Fitting a minibinder to the DNA polymerase V autoproteolytic subunit

A surface that mixes greasy strands with polar, charged loops poses an awkward chemical problem. A binder has to cover the hydrophobic side chains while compensating any polar groups it cuts off from water. The autoproteolytic subunit of bacterial DNA polymerase V, an error-prone translesion polymerase, offers such a surface to our 63-residue minibinder.

Target sequence: MKFFIPSDNPLIQPLPLFNDKVRAGFPSPAQDYIEQTLDLNELCITHPASTYFVRADGYSMINAGIHPGDILVVDRSLEAVHQDIVIAAIDGEFTVKLLSLHPTIQLQPMNEEFLPIDITAEDDLILFGVVTFVIHKTRTR

Starting binder: RRLGMSARANRLFRALRRIMRANGVSAKENQDQTFDIFMAGLKYAETHTDAEVIAYMERLVRQ

Here is the predicted structure of the unmutated complex.
């Protein structure tokens, strides 16, 4: 897993976001398709000072749509809640897991080949943030 | 197998935890400091040996 931080001065780059109204059969000019813009930095980086990126490695979260090589957007300012995907360190090892707070505290894999990790008061658990986005590159070339 | 983390990054994180403990700093109670030092260490690791990175992280902890 490699860690990255956002640029200090990110480029402001709003790009066209096409409206679903076209799919609903709305007769409209092509310019109505581009009524909205989207800047991915604005979408993904709500709190720049507390946000970092992680390149995923391994398969424990495959059923959550996280594959090796994916970029995870992680926000350390968020309080982790039940069923958040978190970056955690337990017993000196980093992992990406589903946080389960009920009925007991567990770090759960999203892959049947892996076992949940029960968290007790004696465990050295450190949370490094909540995963808010997964960026999966689909082109293999 | 532990997933989502390189063996080098895990070794460096365990070293950071040992350094913090030796200096009386709980990594669990100082998560922001732990994160900041670890990220600085990982950046330094791109061009340095593990021994050099560990010495660097120890300097940061002792500040």
């Amino acid at each position: 897993m490699k860690f990255f931080i956002p640029s200090d001065n990110p480029l402001i780059q709003p790009l066209p976001l096409f409206n679903d109204k076209v799919r609903a059969g709305f007769p409209s000019p092509a310019q109505d398709y581009i009524e909205q813009t989207l800047d991915l930095n604005e979408l993904c980086i709500t709190h720049p000072a507390s946000t970092y990126f992680v390149r995923a490695d391994g398969y424990s979260m495959i059923n959550a749509g996280i594959h090796p090589g994916d970029i995870l957007v992680v926000d350390r300012s968020l309080e982790a809640v039940h069923q958040d995907i978190v970056i955690a360190a337990i017993d000196g090892e980093f992992t990406v897991k589903l946080l389960s707070l009920h009925p007991t505290i567990q770090l759960q894999p999203m892959n049947e080949e892996f076992l949940p990790i029960d968290i007790t008061a004696e465990d050295d658990l450190i949370l490094f943030g909540v995963v808010t986005f997964v960026i999966h590159k689909t082109r293999t070339r | 197998r532990r997933l989502g983390m390189s063996a080098r990054a895990n070794r460096l994180f365990r070293a950071l935890r040992r350094i913090m403990r030796a200096n009386g700093v709980s990594a669990k109670e100082n998560q922001d400091q732990t994160f900041d030092i670890f990220m600085a260490g990982l950046k330094y690791a791109e061009t340095h040996t593990d021994a050099e990175v560990i010495a660097y992280m120890e300097r940061l902890v002792r500040q």

All structures and binding effects here are computed, not observed. Each candidate edits the incumbent, the best binder so far, and its edits carry forward only if it takes over that role.

Problem: Is the T34L candidate predicted to be the better binder?

Solution: Yes, it is predicted better and becomes the incumbent. The start has no reliable bound position, whereas Leu34, on the binder's second helix, rests against target Ile126 and Phe128. Leucine plausibly gives this unsettled design a hydrophobic foothold.

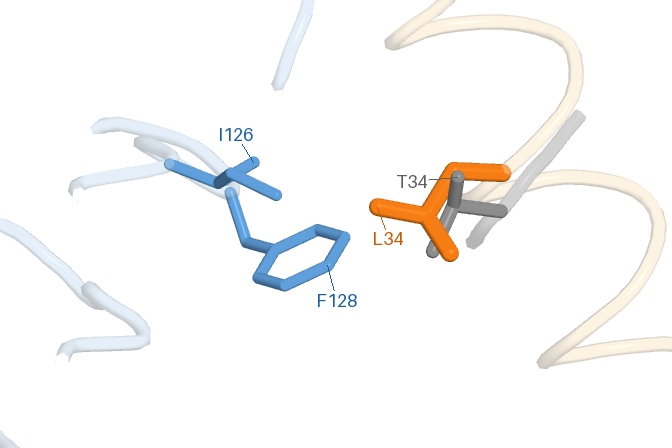
T34L, with the old side chain in gray, the new one in orange, and target Ile126 and Phe128 in blue. In every panel, a dashed line is a polar contact in that particular model; some don't hold up in repeat predictions, and the text doesn't count them.

Problem: Would R2D be preferred over the incumbent for engaging the target?

Solution: Yes, it is predicted to bind far better, and it is kept. Arg2, in the binder's opening loop, has no steady partner. Asp2 hydrogen-bonds to target Ser60, forms a salt bridge with Lys97 and touches Phe114, while the neighboring binder backbone bonds to target Tyr59 and Ser60. A negative charge beside the lysine probably anchors the loop.

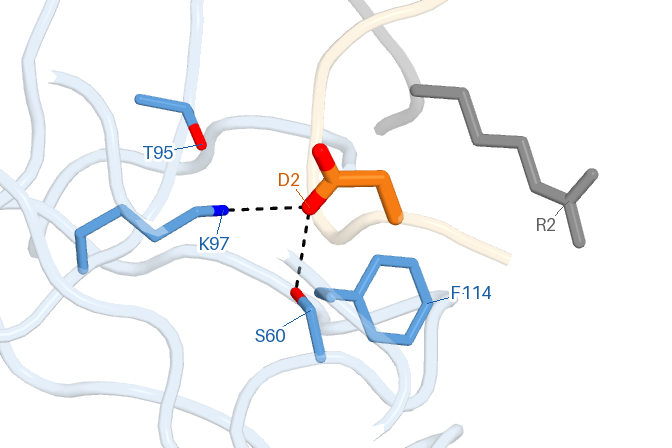
R2D, with the old binder laid onto the new pose, beside target Ser60, Thr95, Lys97 and Phe114.

Problem: Will the target be bound less tightly after A9E?

Solution: Yes, the prediction is weaker binding. Ala9, on the binder's first helix, makes no lasting contact, and Glu9 only grazes target Met1 and Lys2. The opening loop also shifts, trading contacts with target Ala56, Tyr59 and Phe114 for Asp57, Thr95 and Val96. These exchanges give no clear cause.

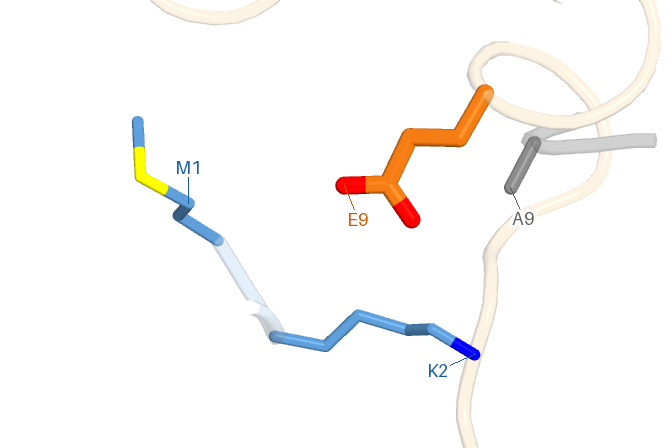
A9E beside target Met1 and Lys2.

Problem: Is N10Q predicted to make a better binder here?

Solution: No, it is predicted far worse. Binder Asn10 lies against target Glu93 and hydrogen-bonds to the backbone of Phe94. Glutamine, one carbon longer, merely brushes target Gly92 and Glu93, and binder Leu3 loses backbone bonds to target Ser60 and Val96. In this setting, the shorter amide seems to fit better.

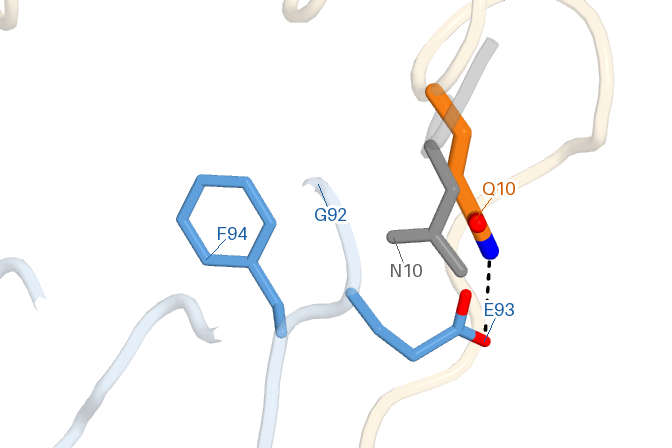
N10Q beside target Gly92, Glu93 and Phe94.

Problem: Would M39F be preferred over the incumbent?

Solution: No, the incumbent is expected to bind better. Met39, on the binder's second helix, touches target Phe3, and phenylalanine also reaches Tyr52 and Phe128. The opening loop rearranges too. Flexible methionine may suit this aromatic patch better than a rigid ring does.

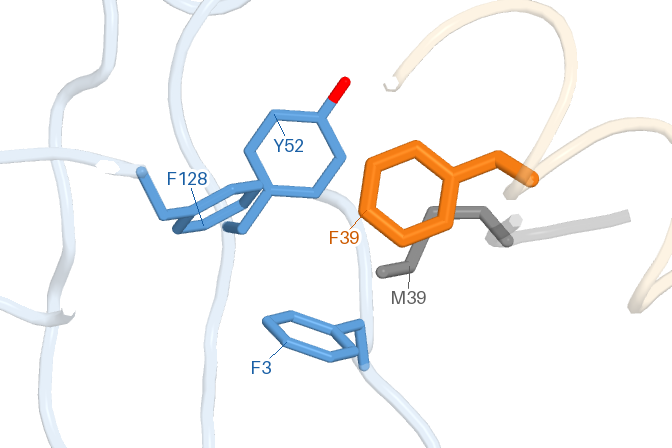
M39F beside target Phe3, Tyr52 and Phe128.

Problem: Will the target be bound less tightly after A9E+N10Q+L34T?

Solution: No, it is predicted to be held more tightly, and all three edits carry forward. Binder Glu9 now hydrogen-bonds to the backbone of target Met1. Gln10 gives up the bond to target Phe94, and Thr34 keeps target Phe128 but loses Ile126. Binder Asp2 gains bonds to target Asp57 and Thr95. Two of these edits lose on their own and the third undoes an earlier gain, so their effects appear to depend on context, and none earns sole credit.

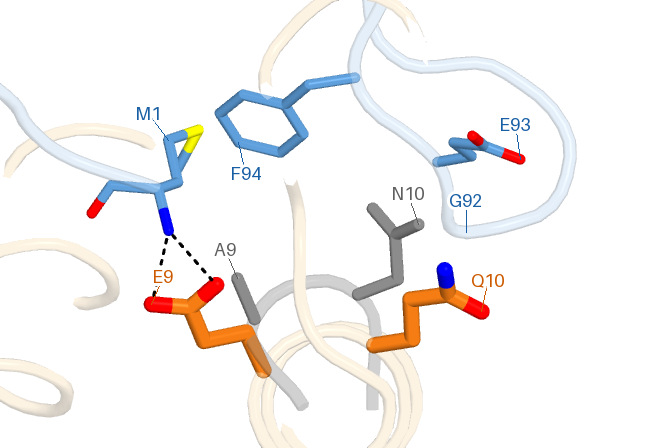
N10Q and A9E beside target Met1, Gly92, Glu93 and Phe94.

Problem: Is D2T+L3I+G4K predicted to be the better binder?

Solution: No, it is predicted far worse. In the opening loop, Thr2 loses aspartate's hydrogen bonds and its salt bridge to target Lys97. Ile3 retains much of leucine's packing, while Lys4 swaps glycine's backbone bond with target Met1 for one with Lys2. The missing aspartate is a likely contributor, though this candidate cannot isolate it.

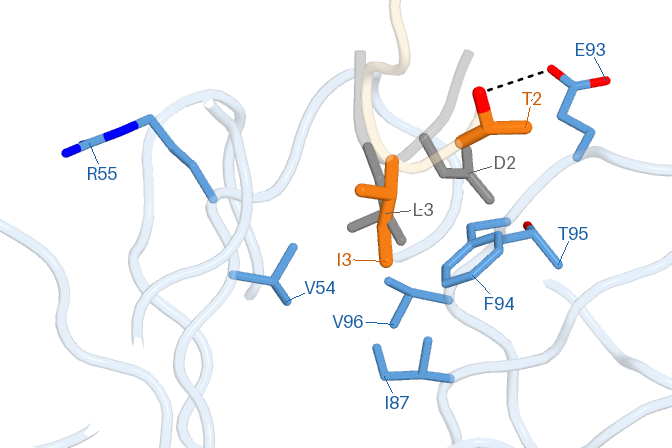
L3I and D2T beside target Val54, Ile87, Phe94, Thr95 and Val96.

Problem: Would F35E engage the target better than the incumbent?

Solution: No, the incumbent is predicted to bind far better. Phe35, on the binder's second helix, nestles against target Tyr52, Arg76 and Phe128. With glutamate, no dependable complex emerges. The nearby arginine apparently cannot compensate for putting a charge among aromatic rings.

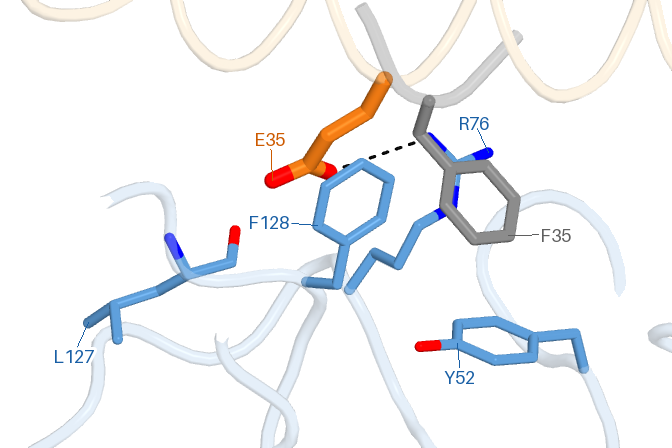
F35E beside target Tyr52, Arg76, Leu127 and Phe128.

Problem: Will T34Y loosen the hold on the target?

Solution: Yes, modelled binding is far weaker. Binder Thr34 touches target Phe128, whereas tyrosine meets Ile126 instead, and binder Gln31 loses its packing against target Leu127. This position accommodates threonine or leucine, so the ring may simply be too bulky.

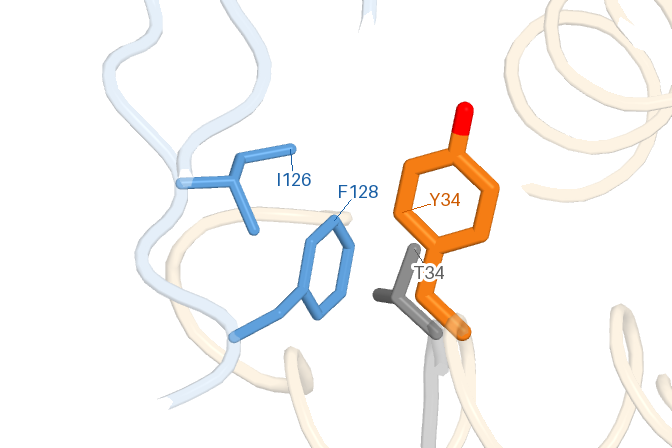
T34Y beside target Ile126 and Phe128.

Problem: Is A27E predicted to improve binding?

Solution: No, it is predicted worse. Both side chains touch target Ile126 from the binder loop before the second helix, but glutamate brings a negative charge close to target Asp124. Binder Arg17 also loses packing against that aspartate. Repulsion is the likely cost.

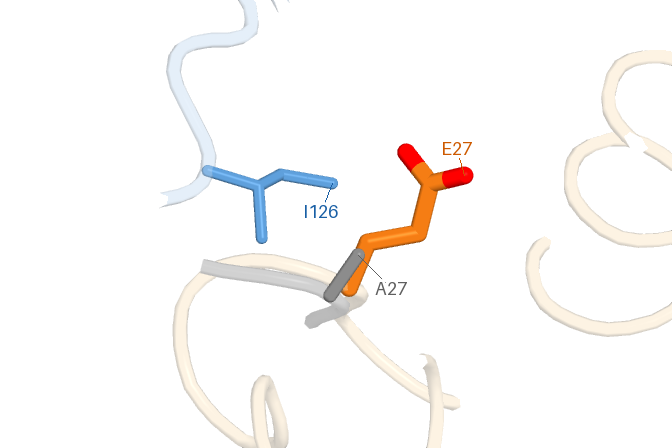
A27E beside target Ile126.

Problem: Would D2R be preferred for engaging the target?

Solution: No, the incumbent's predicted binding is far stronger. Binder Asp2 bonds to target Asp57, Ser60 and Thr95 and pairs with Lys97, while the arginine candidate cannot be placed with confidence. A long, positive side chain seems ill suited to this niche.

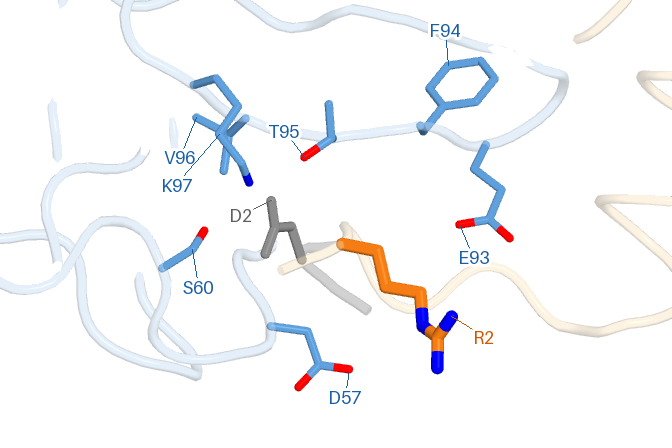
D2R beside target Asp57, Ser60, Thr95 and Lys97.

Problem: Will the target be bound less tightly after M39F on the present incumbent?

Solution: Yes, the prediction is again weaker. This time the ring reaches only target Phe3, as methionine does, and binder Leu3 and Gly4 lose their contacts with target Met1. Methionine is thus favored in both backgrounds.

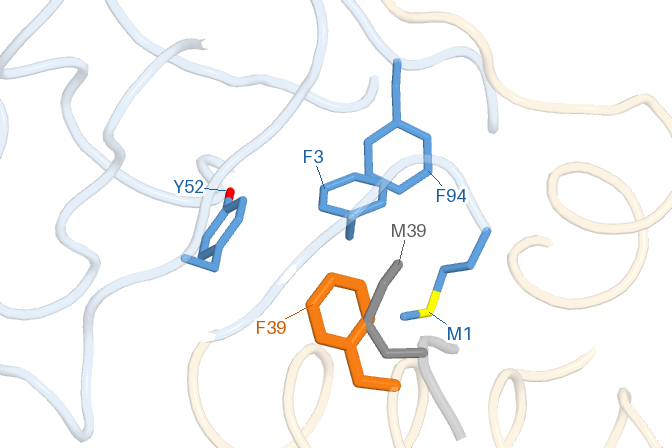
M39F beside target Met1, Phe3, Tyr52 and Phe94.

Problem: Is the F38Y candidate predicted to bind better?

Solution: No, it is predicted far worse. Phe38, on the binder's second helix, leans on target Phe94, and adding a single hydroxyl leaves no convincing bound arrangement. That polar group may be crowded, or buried without a partner.

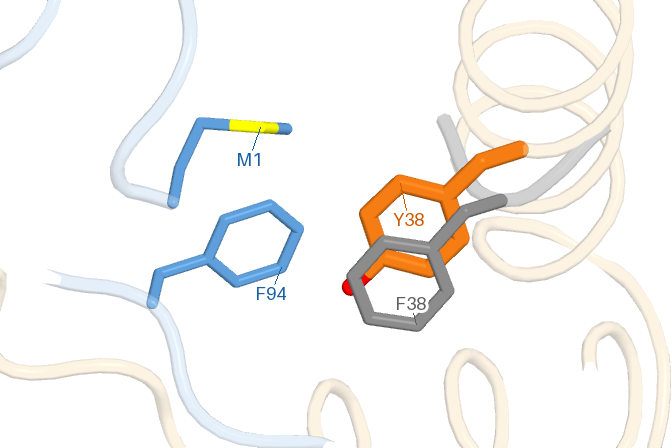
F38Y beside target Met1 and Phe94.

Problem: Would L3D+Q10R+D36W be preferred over the incumbent?

Solution: No, the incumbent is expected to bind far better. Its Leu3 sits among target Met1, Val54, Ile87, Phe94 and Thr95, its Gln10 skims target Gly92 and Glu93, and its Asp36 pairs with target Arg76. The candidate has no trustworthy placement. Charging a greasy contact and removing a salt bridge could both hurt, but the three edits cannot be separated.

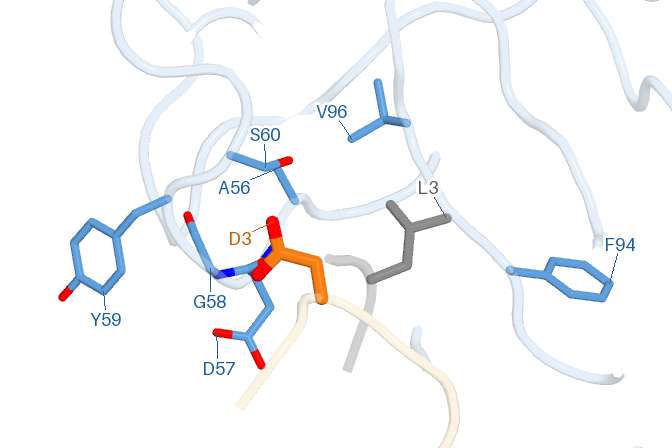
L3D, with the candidate laid onto the earlier design's pose, beside target Ala56, Asp57, Phe94 and Val96.

Problem: Will the target be held less tightly after R1S?

Solution: No, computed binding is tighter, making this the incumbent. Binder Arg1 only flanks target Asp57, Gly58 and Glu93 loosely, whereas Ser1 hydrogen-bonds to Glu93. Binder Met5 and Phe35 also gain packing against target Met1 and Phe3, respectively. A small, well-placed hydroxyl seems worth more here than a loosely held charge.

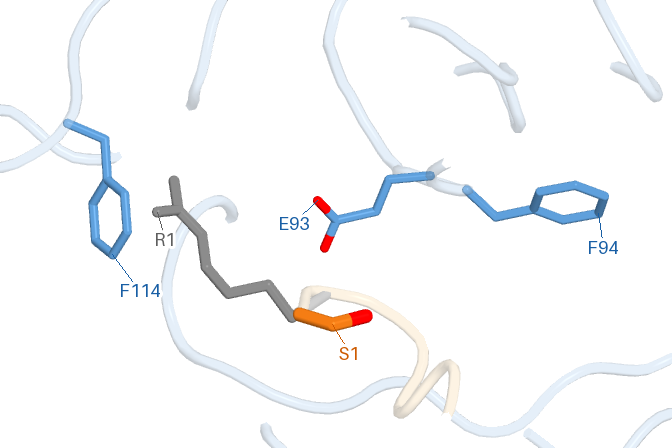
R1S beside target Glu93, Phe94 and Phe114.

Problem: Is R14L predicted to give the better binder?

Solution: Yes, it is predicted better and is kept. On the binder's first helix, Arg14 hydrogen-bonds to the backbone of target Asp91. Leucine instead settles against target Gly92, and binder Phe38 gains contact with target Met1. Glycine leaves its backbone exposed, which may suit a compact nonpolar neighbor.

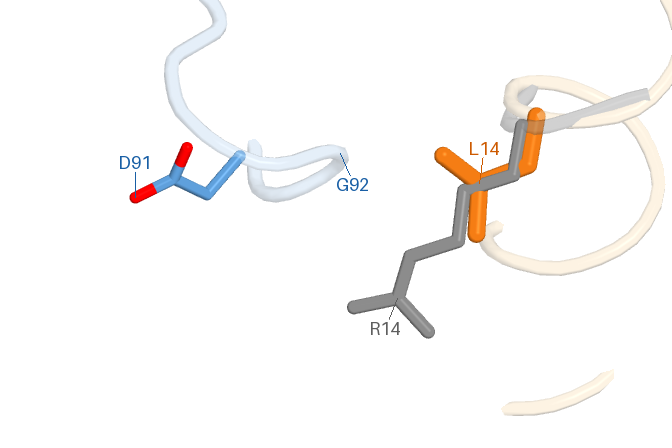
R14L beside target Asp91 and Gly92.

Problem: Would E9V be favored over the incumbent?

Solution: No, the incumbent is predicted to bind far better. Valine cannot reproduce glutamate's hydrogen bond to the backbone of target Met1 and scarcely reaches that residue. Binder Ser1 also loses its bond to target Glu93, and Phe38 its contact with target Met1. In this background, glutamate probably helps secure the target's amino terminus.

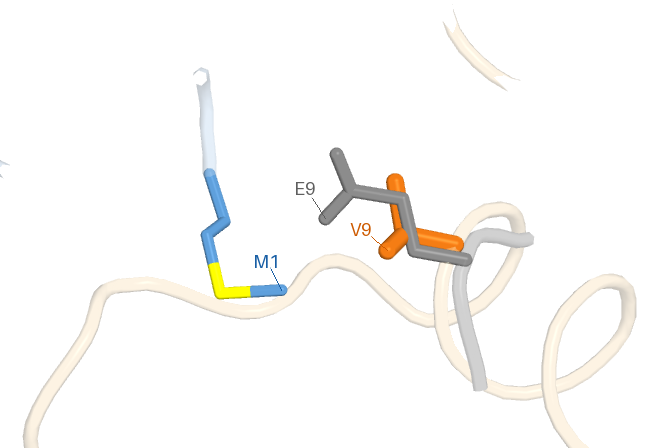
E9V beside target Met1.

Problem: Will D2R weaken binding now that the binder carries Ser1 and Leu14?

Solution: Yes, predicted binding is far weaker. Binder Arg2 keeps the backbone bond with target Asp57 and finds a salt bridge with Glu93, but forfeits aspartate's links to target Ser60, Thr95, Val96 and Lys97. The new charge pair, even with fresh backbone bonds nearby, appears a poor substitute.

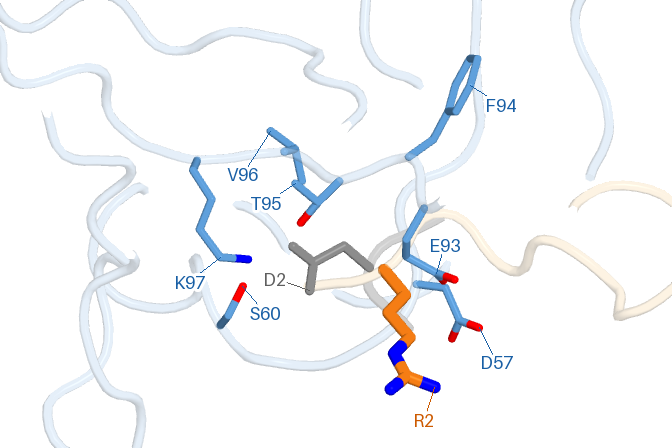
D2R beside target Asp57, Ser60, Glu93, Thr95 and Lys97.

Problem: Is D2R+R17M+D32Q predicted to be the better binder?

Solution: No, it is predicted far worse, with no reliable complex. Binder Asp2, Arg17 and Asp32 form salt bridges with target Lys97, Asp124 and Arg76, respectively, and each edit removes the matching charge. D2R is very damaging alone, so the cost of the other two remains unknown.

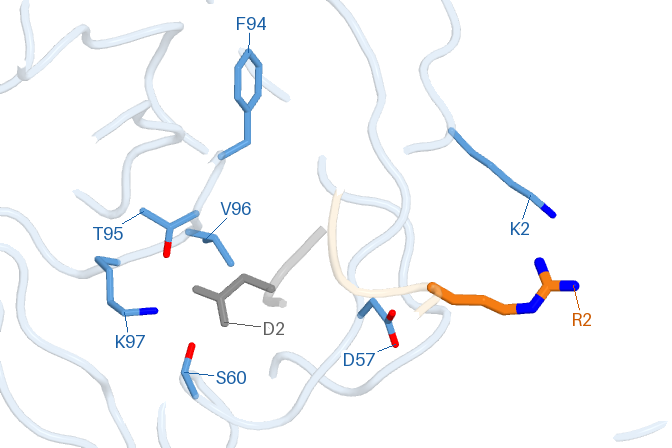
D2R, with the candidate laid onto the earlier design's pose, beside target Asp57, Ser60, Thr95 and Lys97.

The best design overall carries R1S+R2D+A9E+N10Q+R14L and is predicted to bind far better than the start, with a confidently modelled interface.

Final binder: SDLGMSAREQRLFLALRRIMRANGVSAKENQDQTFDIFMAGLKYAETHTDAEVIAYMERLVRQ

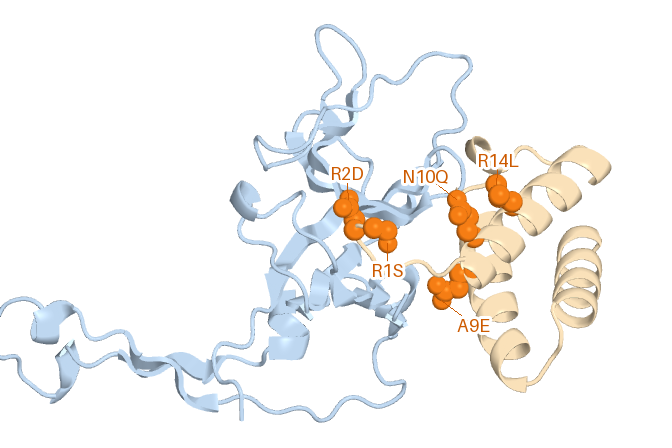
The whole final complex, with the target in pale blue, the binder in pale orange and side chains that differ from the start as orange spheres.

The predictions favor a polar anchor beside hydrophobic packing. In the binder's opening loop, that means aspartate at position 2 for target Ser60, Thr95 and Lys97, and serine at position 1 for target Glu93, with binder Leu3 tucked against the strands. On the first helix, they favor leucine at 14 and, in the final context, glutamate at 9. On the second, they favor phenylalanine at 35 and 38 and methionine at 39, facing the target's aromatic rings. Binder Phe13 and Gln31 add packing, and Arg17, Asp32 and Asp36 add salt bridges, though none is tested alone.

The predictions disfavor arginine at binder position 2, glutamate at 27 or 35, tyrosine at 34 or 38, and phenylalanine at 39. They also favor judging positions 9, 10 and 34 together, since the preferred side chains there change with the rest of the binder.